Substitutions in an antibody Fv designed against a DUF4258 domain-containing protein

The target was a DUF4258 domain-containing protein from unclassified Candidatus Micrarchaeota.

Target sequence: MSVELTNFVKILKSKERKIAYTKHAPKRAETRSMSLGIFESDIKNETPVAVVEQKCESLGERKFDVYYRQASGLYHRYVIVLNETIRLITLMRISKDLQKNLVRKR

Starting Fv, numbered sequentially along each chain: VH: EVQLQQSGPELVKPGASVKISCKASGYDFTYHIMNWVKQSPEKSLEWIGEMLPVVGYITYNQNFKAKATLTVDQSSSTAYMQLKSLTSEDSAVYYCARSIKRGNIIIRRAFDVWGTGTTVTVSS VL: DIQMTQSPASLSASVGATVTITCRTSENINKYLAWYQQRQGKSPQLLVYAASNLADGVPSRFSGSGSGTQYSLKINSLQSEDVARYYCQHYYDSPPTFGGGTQLEIK

Folding the sequences together gives this model.
Amino acid sequence: MSVELTNFVKILKSKERKIAYTKHAPKRAETRSMSLGIFESDIKNETPVAVVEQKCESLGERKFDVYYRQASGLYHRYVIVLNETIRLITLMRISKDLQKNLVRKR
Amino acid sequence: EVQLQQSGPELVKPGASVKISCKASGYDFTYHIMNWVKQSPEKSLEWIGEMLPVVGYITYNQNFKAKATLTVDQSSSTAYMQLKSLTSEDSAVYYCARSIKRGNIIIRRAFDVWGTGTTVTVSS
Amino acid sequence: DIQMTQSPASLSASVGATVTITCRTSENINKYLAWYQQRQGKSPQLLVYAASNLADGVPSRFSGSGSGTQYSLKINSLQSEDVARYYCQHYYDSPPTFGGGTQLEIK
Repeated sequence: MSVELTNFVKILKSKERKIAYTKHAPKRAETRSMSLGIFESDIKNETPVAVVEQKCESLGERKFDVYYRQASGLYHRYVIVLNETIRLITLMRISKDLQKNLVRKR
Repeated sequence: EVQLQQSGPELVKPGASVKISCKASGYDFTYHIMNWVKQSPEKSLEWIGEMLPVVGYITYNQNFKAKATLTVDQSSSTAYMQLKSLTSEDSAVYYCARSIKRGNIIIRRAFDVWGTGTTVTVSS
Repeated sequence: DIQMTQSPASLSASVGATVTITCRTSENINKYLAWYQQRQGKSPQLLVYAASNLADGVPSRFSGSGSGTQYSLKINSLQSEDVARYYCQHYYDSPPTFGGGTQLEIK
């Protein structure tokens, strides 16, 4: 039932689990100018910089925010549900630099 | 040993601002979520918000969005909370608190290490 | 917001006694519950997370249990050092919220 926390990254990189999408995830990627191909490459080939567990209403599933570095100060957050598949719920671009927030005011 | 050392007590006038610091040691500050919690004189506890330093992601309790601003200085492993437009209702002890992490997975909004606390007293 | 109703508000017991503090929630929180101990003049310390997992270094006389909307913290063989204020807290949804606290005293 429970995912072994020490092996979580190995689970994401495993070829045994297939990636799936909610019906709205491709539309969110398009609206946000983000690539599902980059998501798939990140999950299978890269190591996330952070993994945060969220509540999940289904007891047979676990829900995570996973953060992947894209460039200096630029990250992607993917919300995934893990069971027999890796299901993408949504995705988001994150800028870490607080100076960029001040700069956008000019 | 994991420690969260907070700045000392503040006595301030209504309408002022205060910036509370929380210096982390004994763990990798960048890759843990830092939280802030208010404890009223009546001993009630309220969550203020969280920040994940590695990515700069911040979430606020709606009740504190107009009151609090969370920042970090990664080079000094220090989290900050600024409280503005202070009133007597802001008089409290404020804690920073680190989210639990098991292996490489952060358990959001459950706290394993709390800071030393910063008492803020707002008086006329 | 999920309401946390903690009882009793205060509690007095003898050294060696067994005490139970309860926490009732306004909706199912699926064991996303923590217990904290706060001694006089000190910061809170984690006792239990995920309803029943003891935090590192916490004596085995403490235990957490419960599911759904009802949770308990049990202290066996009460010690004088257990004088503190105890809080439950859910982390099921945003914002996380705390119970009102239980003050434990030795009589």

All structures and binding outcomes described here were predicted by computation, and none rests on a measurement.

The first mutant combined heavy-chain L52->F + V54->D in CDR-H2. L52 had rested against target Y67, while V54 touched target V49 and made a backbone hydrogen bond to target Y75. Predicted affinity fell sharply from the starting baseline, and no reliable binding pose emerged. A bulkier ring or a charge beside nonpolar surface could have been responsible, but the two were not separated.

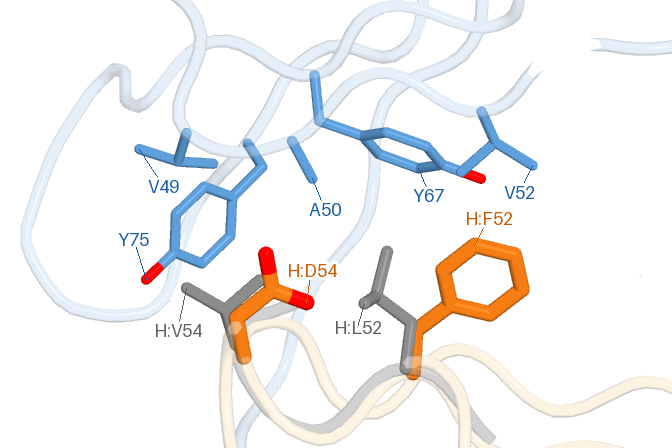
Heavy-chain L52->F + V54->D overlaid on the baseline pose near target V49, V52, Y67 and Y75, with old side chains gray, new ones orange and target residues blue. In every panel, a dashed line is a polar contact in that particular model; the text counts only contacts that most of the models share.

Heavy-chain Y57->R + I106->V altered two loops. In CDR-H2, Y57 had hydrogen-bonded to target R77 and lain against R77 and I94. In CDR-H3, I106 touched target V52 and paired its backbone with target V51 and E53. This was a much poorer predicted binder, with no dependable placement. Repulsion between the new arginine and target R77 was plausible, although the smaller valine may also have mattered.

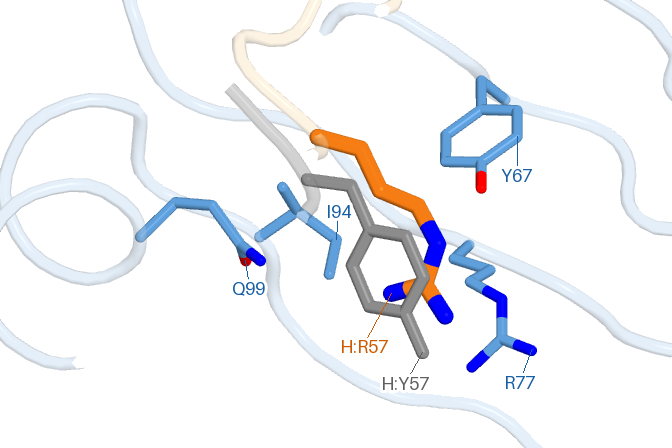
Heavy-chain Y57->R beside target Y67, R77, I94 and Q99.

Light-chain D93->W replaced a CDR-L3 aspartate that formed a salt bridge with target K55. Predicted affinity dropped steeply, and the complex could not be modelled with confidence. Tryptophan offered the lysine no countercharge and may have been too large for the site.

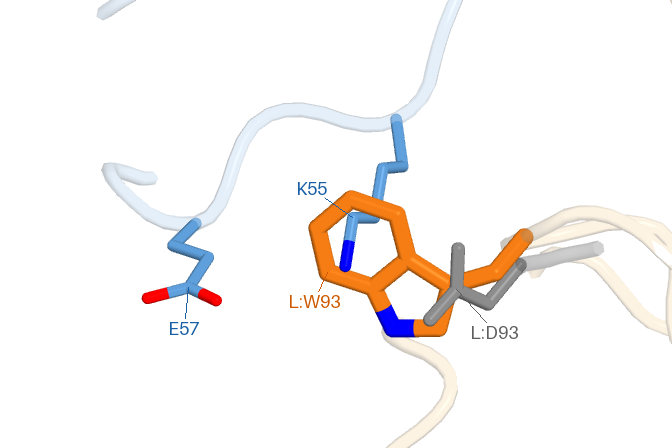
Light-chain D93->W superimposed on the baseline pose near target K55 and E57.

Heavy-chain N104->F changed a CDR-H3 residue that only grazed target L5, V9 and V51. Predicted affinity rose, and this mutant became the baseline. F104 settled against target L5, A50 and V51, suggesting that this nonpolar patch between helix and strand suited a ring better than an amide. Heavy-chain Q74 gained a hydrogen bond to target K96 and heavy-chain R108 a backbone bond to target E53, while heavy-chain I105 lost contact with target V51.

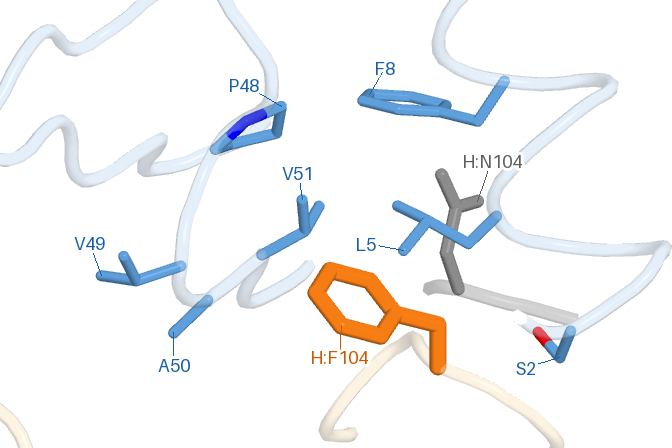
Heavy-chain N104->F among target L5, F8, A50 and V51.

In CDR-H2, heavy-chain V55->I enlarged a side chain lying against target Y67 and Y75. The result was a far poorer predicted binder. Isoleucine kept both contacts, but the pose moved, parting heavy-chain L52 from target Y67 and heavy-chain Y57 from target R77 and M92. The site apparently had little room for an extra carbon.

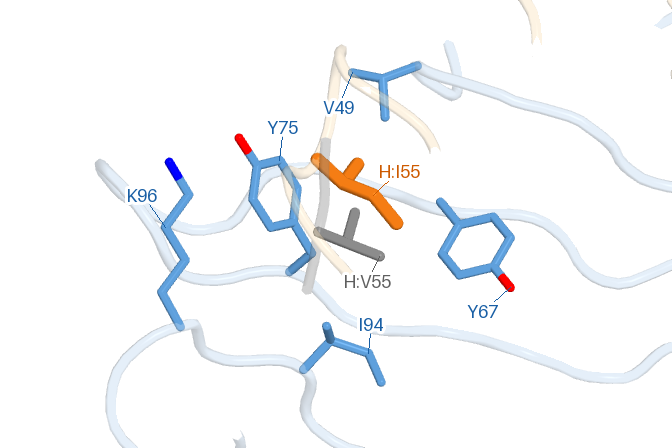
Heavy-chain V55->I with target V49, Y67, Y75, I94 and K96.

Heavy-chain I107->H affected a CDR-H3 position in marginal contact with target E53. Predicted affinity fell greatly, leaving no credible pose. So slight a contact did not explain the loss; isoleucine may instead have supported the shape of the loop.

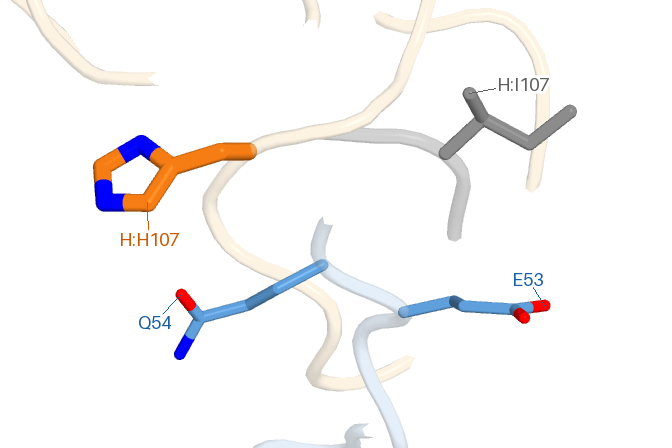
Heavy-chain I107->H laid onto the baseline pose beside target E53 and Q54.

Heavy-chain I33->W + L52->I changed residues in CDR-H1 and CDR-H2 that touched target V52 and Y67, respectively. The pair made a much poorer predicted binder, whose orientation was uncertain. Tryptophan may have crowded the target strand, though the different branching of isoleucine could also have contributed.

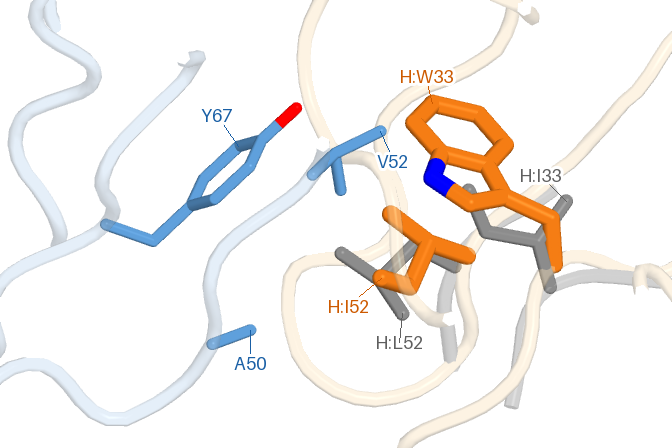
Heavy-chain I33->W + L52->I overlaid on the baseline pose near target A50, V52 and Y67.

Heavy-chain I33->S put a small polar residue at the same contact with target V52. A large fall in predicted affinity followed, and no trustworthy complex was obtained. Serine probably provided too little nonpolar surface to cover the valine.

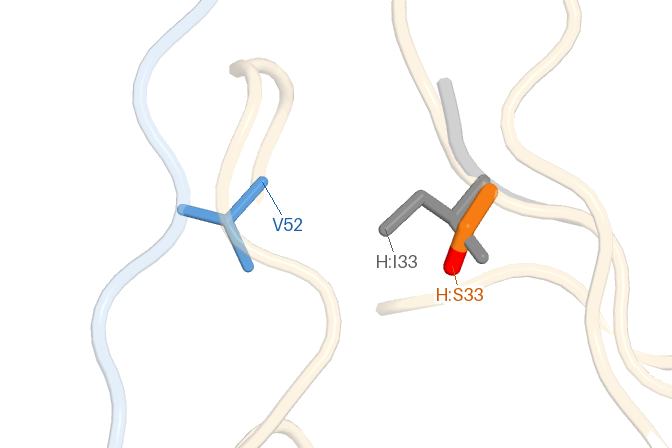
Heavy-chain I33->S superimposed on the baseline pose next to target V52.

Heavy-chain V54->S changed a CDR-H2 residue whose backbone now hydrogen-bonded to target Y75 and K96. Predicted affinity fell markedly, with the pose unresolved. Serine could in principle make the same backbone bonds, so the branched, nonpolar valine may have served to position them.

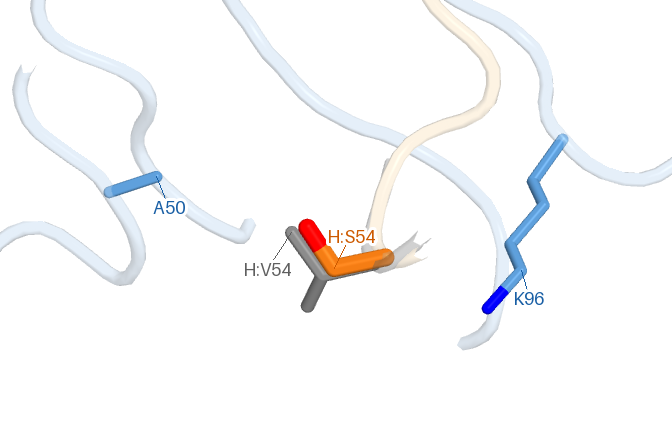
Heavy-chain V54->S laid onto the baseline pose near target A50 and K96.

Heavy-chain F104->V + light-chain D93->V replaced the ring lying on target L5, A50 and V51 and an aspartate that, in this baseline, only brushed target K55. The mutant was a far poorer predicted binder and could not be placed reliably. Reduced coverage of the nonpolar patch was a reasonable explanation, but could not be distinguished from loss of the charge.

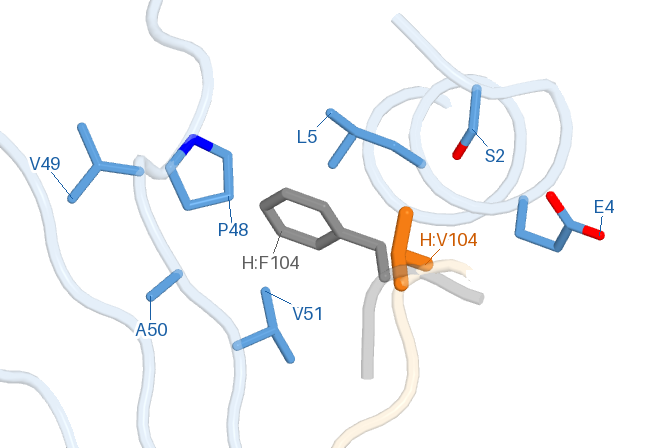
Heavy-chain F104->V overlaid on the baseline pose among target E4, L5, A50 and V51.

Heavy-chain V55->I + Y57->R brought together two CDR-H2 substitutions. V55 had contacted target Y67 and Y75, and Y57 had spread over target Y67, R77, M92 and I94. Predicted affinity fell. I55 kept its contacts, while R57 hydrogen-bonded to target Y67 and lay against both it and the like-charged target R77. In the shifted pose, heavy-chain L52, Q74 and F104 lost their respective contacts with target Y67, K96 and L5. The fall was smaller than with V55->I alone, so charge repulsion was not a sufficient account.

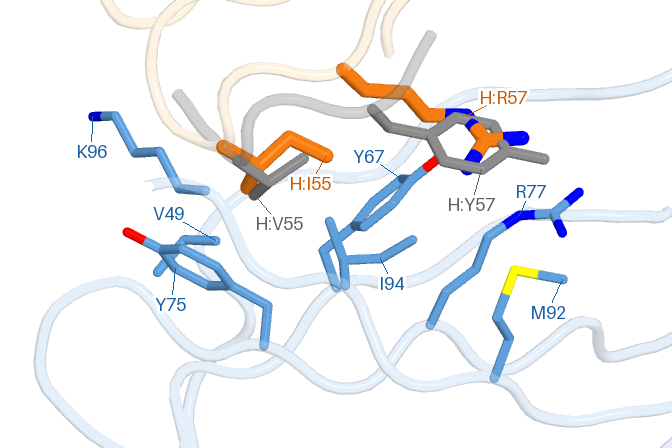
Heavy-chain V55->I + Y57->R with target Y67, Y75, R77, M92 and I94.

Heavy-chain R108->L removed a CDR-H3 arginine that touched target V52, shared a backbone hydrogen bond with target E53 and formed a salt bridge with target D65, while sitting near the positive target R77. This was a poorer predicted binder. The pose shifted and leucine made no persistent target contact, although heavy-chain I105 regained target V51. Leucine seemingly failed to hold this part of the loop against the strand.

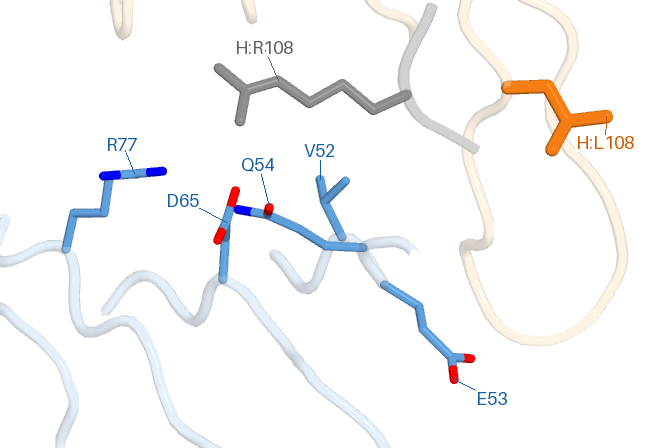
Heavy-chain R108->L near target V52, E53, D65 and R77.

Heavy-chain I107->Y introduced a large aromatic residue where isoleucine skimmed target E53. Predicted affinity declined steeply, and no convincing pose remained. The contacts again offered little explanation, but the histidine and tyrosine results together suggested that the loop preferred a branched aliphatic residue to a polar ring.

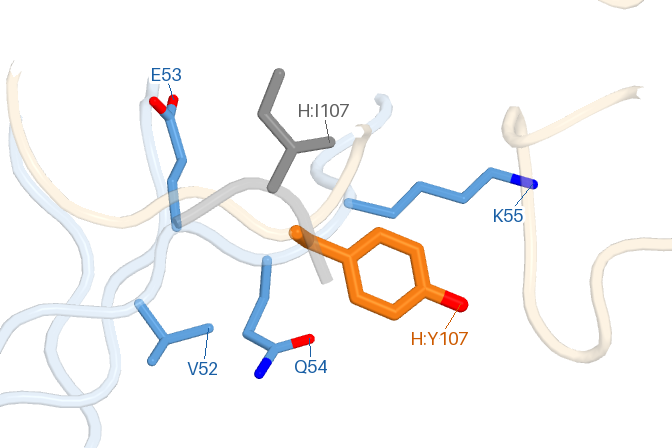
Heavy-chain I107->Y alongside target V52, E53, Q54 and K55.

Heavy-chain R108->P returned to the arginine that engaged target V52, E53 and D65 and lay near target R77. The mutant was a better predicted binder and was carried forward as the baseline. Proline retained the contact with target V52 without the salt bridge or backbone bond, and heavy-chain F104 gained contact with target E4. Since leucine had also removed the charge, relief of repulsion alone was an unlikely cause. Proline may have stiffened the loop in a suitable shape.

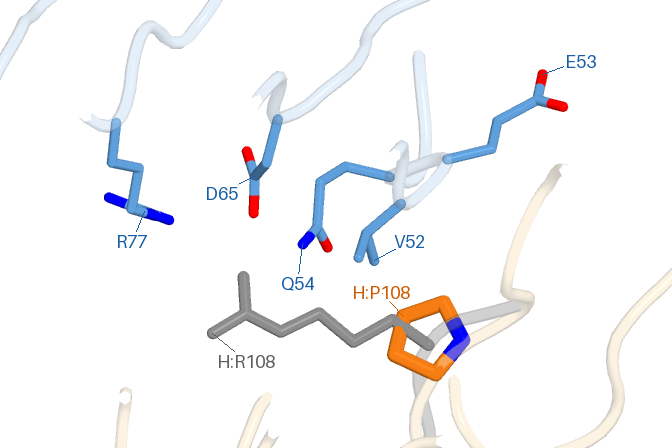
Heavy-chain R108->P near target V52, E53, D65 and R77.

Heavy-chain R109->F + light-chain Y32->F altered a CDR-H3 arginine that scarcely reached target Q54 and a CDR-L1 tyrosine resting against target K55. Predicted affinity fell far below the baseline, with no well-defined complex. Either the charge or the hydroxyl might have helped organize the loops, but the contacts did not identify a cause.

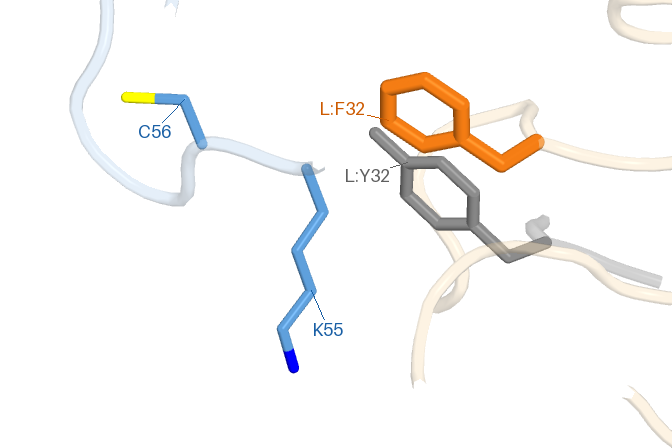
Light-chain Y32->F beside target K55 and C56.

Heavy-chain R102->K + A110->V changed two CDR-H3 residues that had no lasting target contact in the baseline. Predicted affinity rose, and both substitutions were kept. Neither new residue engaged the target consistently, so the contacts left the gain unexplained. An effect on loop conformation was possible, but could not be assigned to either substitution.

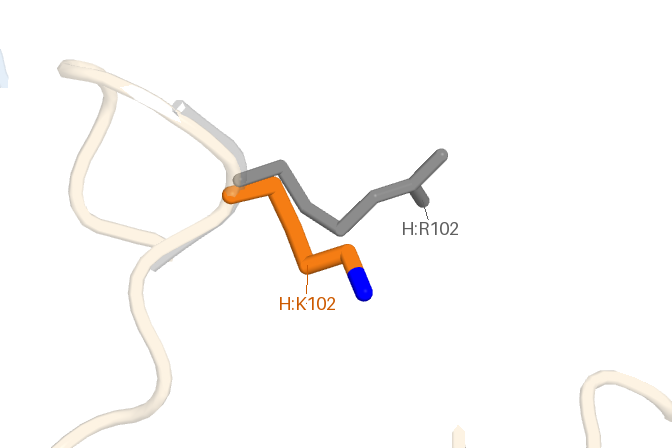
Heavy-chain R102->K, with no target residue close enough to be drawn.

The best design overall carried heavy-chain R102->K + N104->F + R108->P + A110->V. It was a far better predicted binder than the starting Fv, and its interface was modelled with confidence.

Final sequence: VH: EVQLQQSGPELVKPGASVKISCKASGYDFTYHIMNWVKQSPEKSLEWIGEMLPVVGYITYNQNFKAKATLTVDQSSSTAYMQLKSLTSEDSAVYYCARSIKKGFIIIPRVFDVWGTGTTVTVSS VL: DIQMTQSPASLSASVGATVTITCRTSENINKYLAWYQQRQGKSPQLLVYAASNLADGVPSRFSGSGSGTQYSLKINSLQSEDVARYYCQHYYDSPPTFGGGTQLEIK

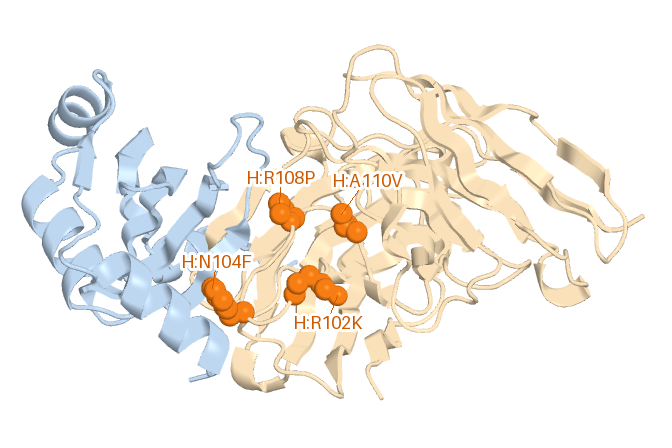
The whole final complex, with the target pale blue, the binder pale orange and side chains that differ from the start as orange spheres.

Taken together, the predictions favored a CDR-H3 running along the target V51 to E53 strand, with heavy-chain I106 pairing backbone to backbone. They favored an aromatic residue at heavy-chain 104, over target E4, L5, F8 and V51, and isoleucine at heavy-chain 33 and proline at 108, both against target V52. In CDR-H2, the preferred arrangement set the aliphatic heavy-chain L52, V54 and V55 against target V49, Y67 and Y75, with heavy-chain Y57 covering target Y67, R77, M92 and I94. Target K96 took hydrogen bonds from that loop's backbone and from heavy-chain framework Q74. Target K55 was best served by the aromatic light-chain Y32 and Y92 and the acidic light-chain D93.

The predictions disfavored extra bulk at heavy-chain 55, serine at heavy-chain 33 or 54, polar rings at heavy-chain 107, leucine at heavy-chain 108 and tryptophan at light-chain 93. The salt bridge to target D65 was dispensable in the models, whereas CDR-H3 residues with little or no target contact could move predicted affinity in either direction.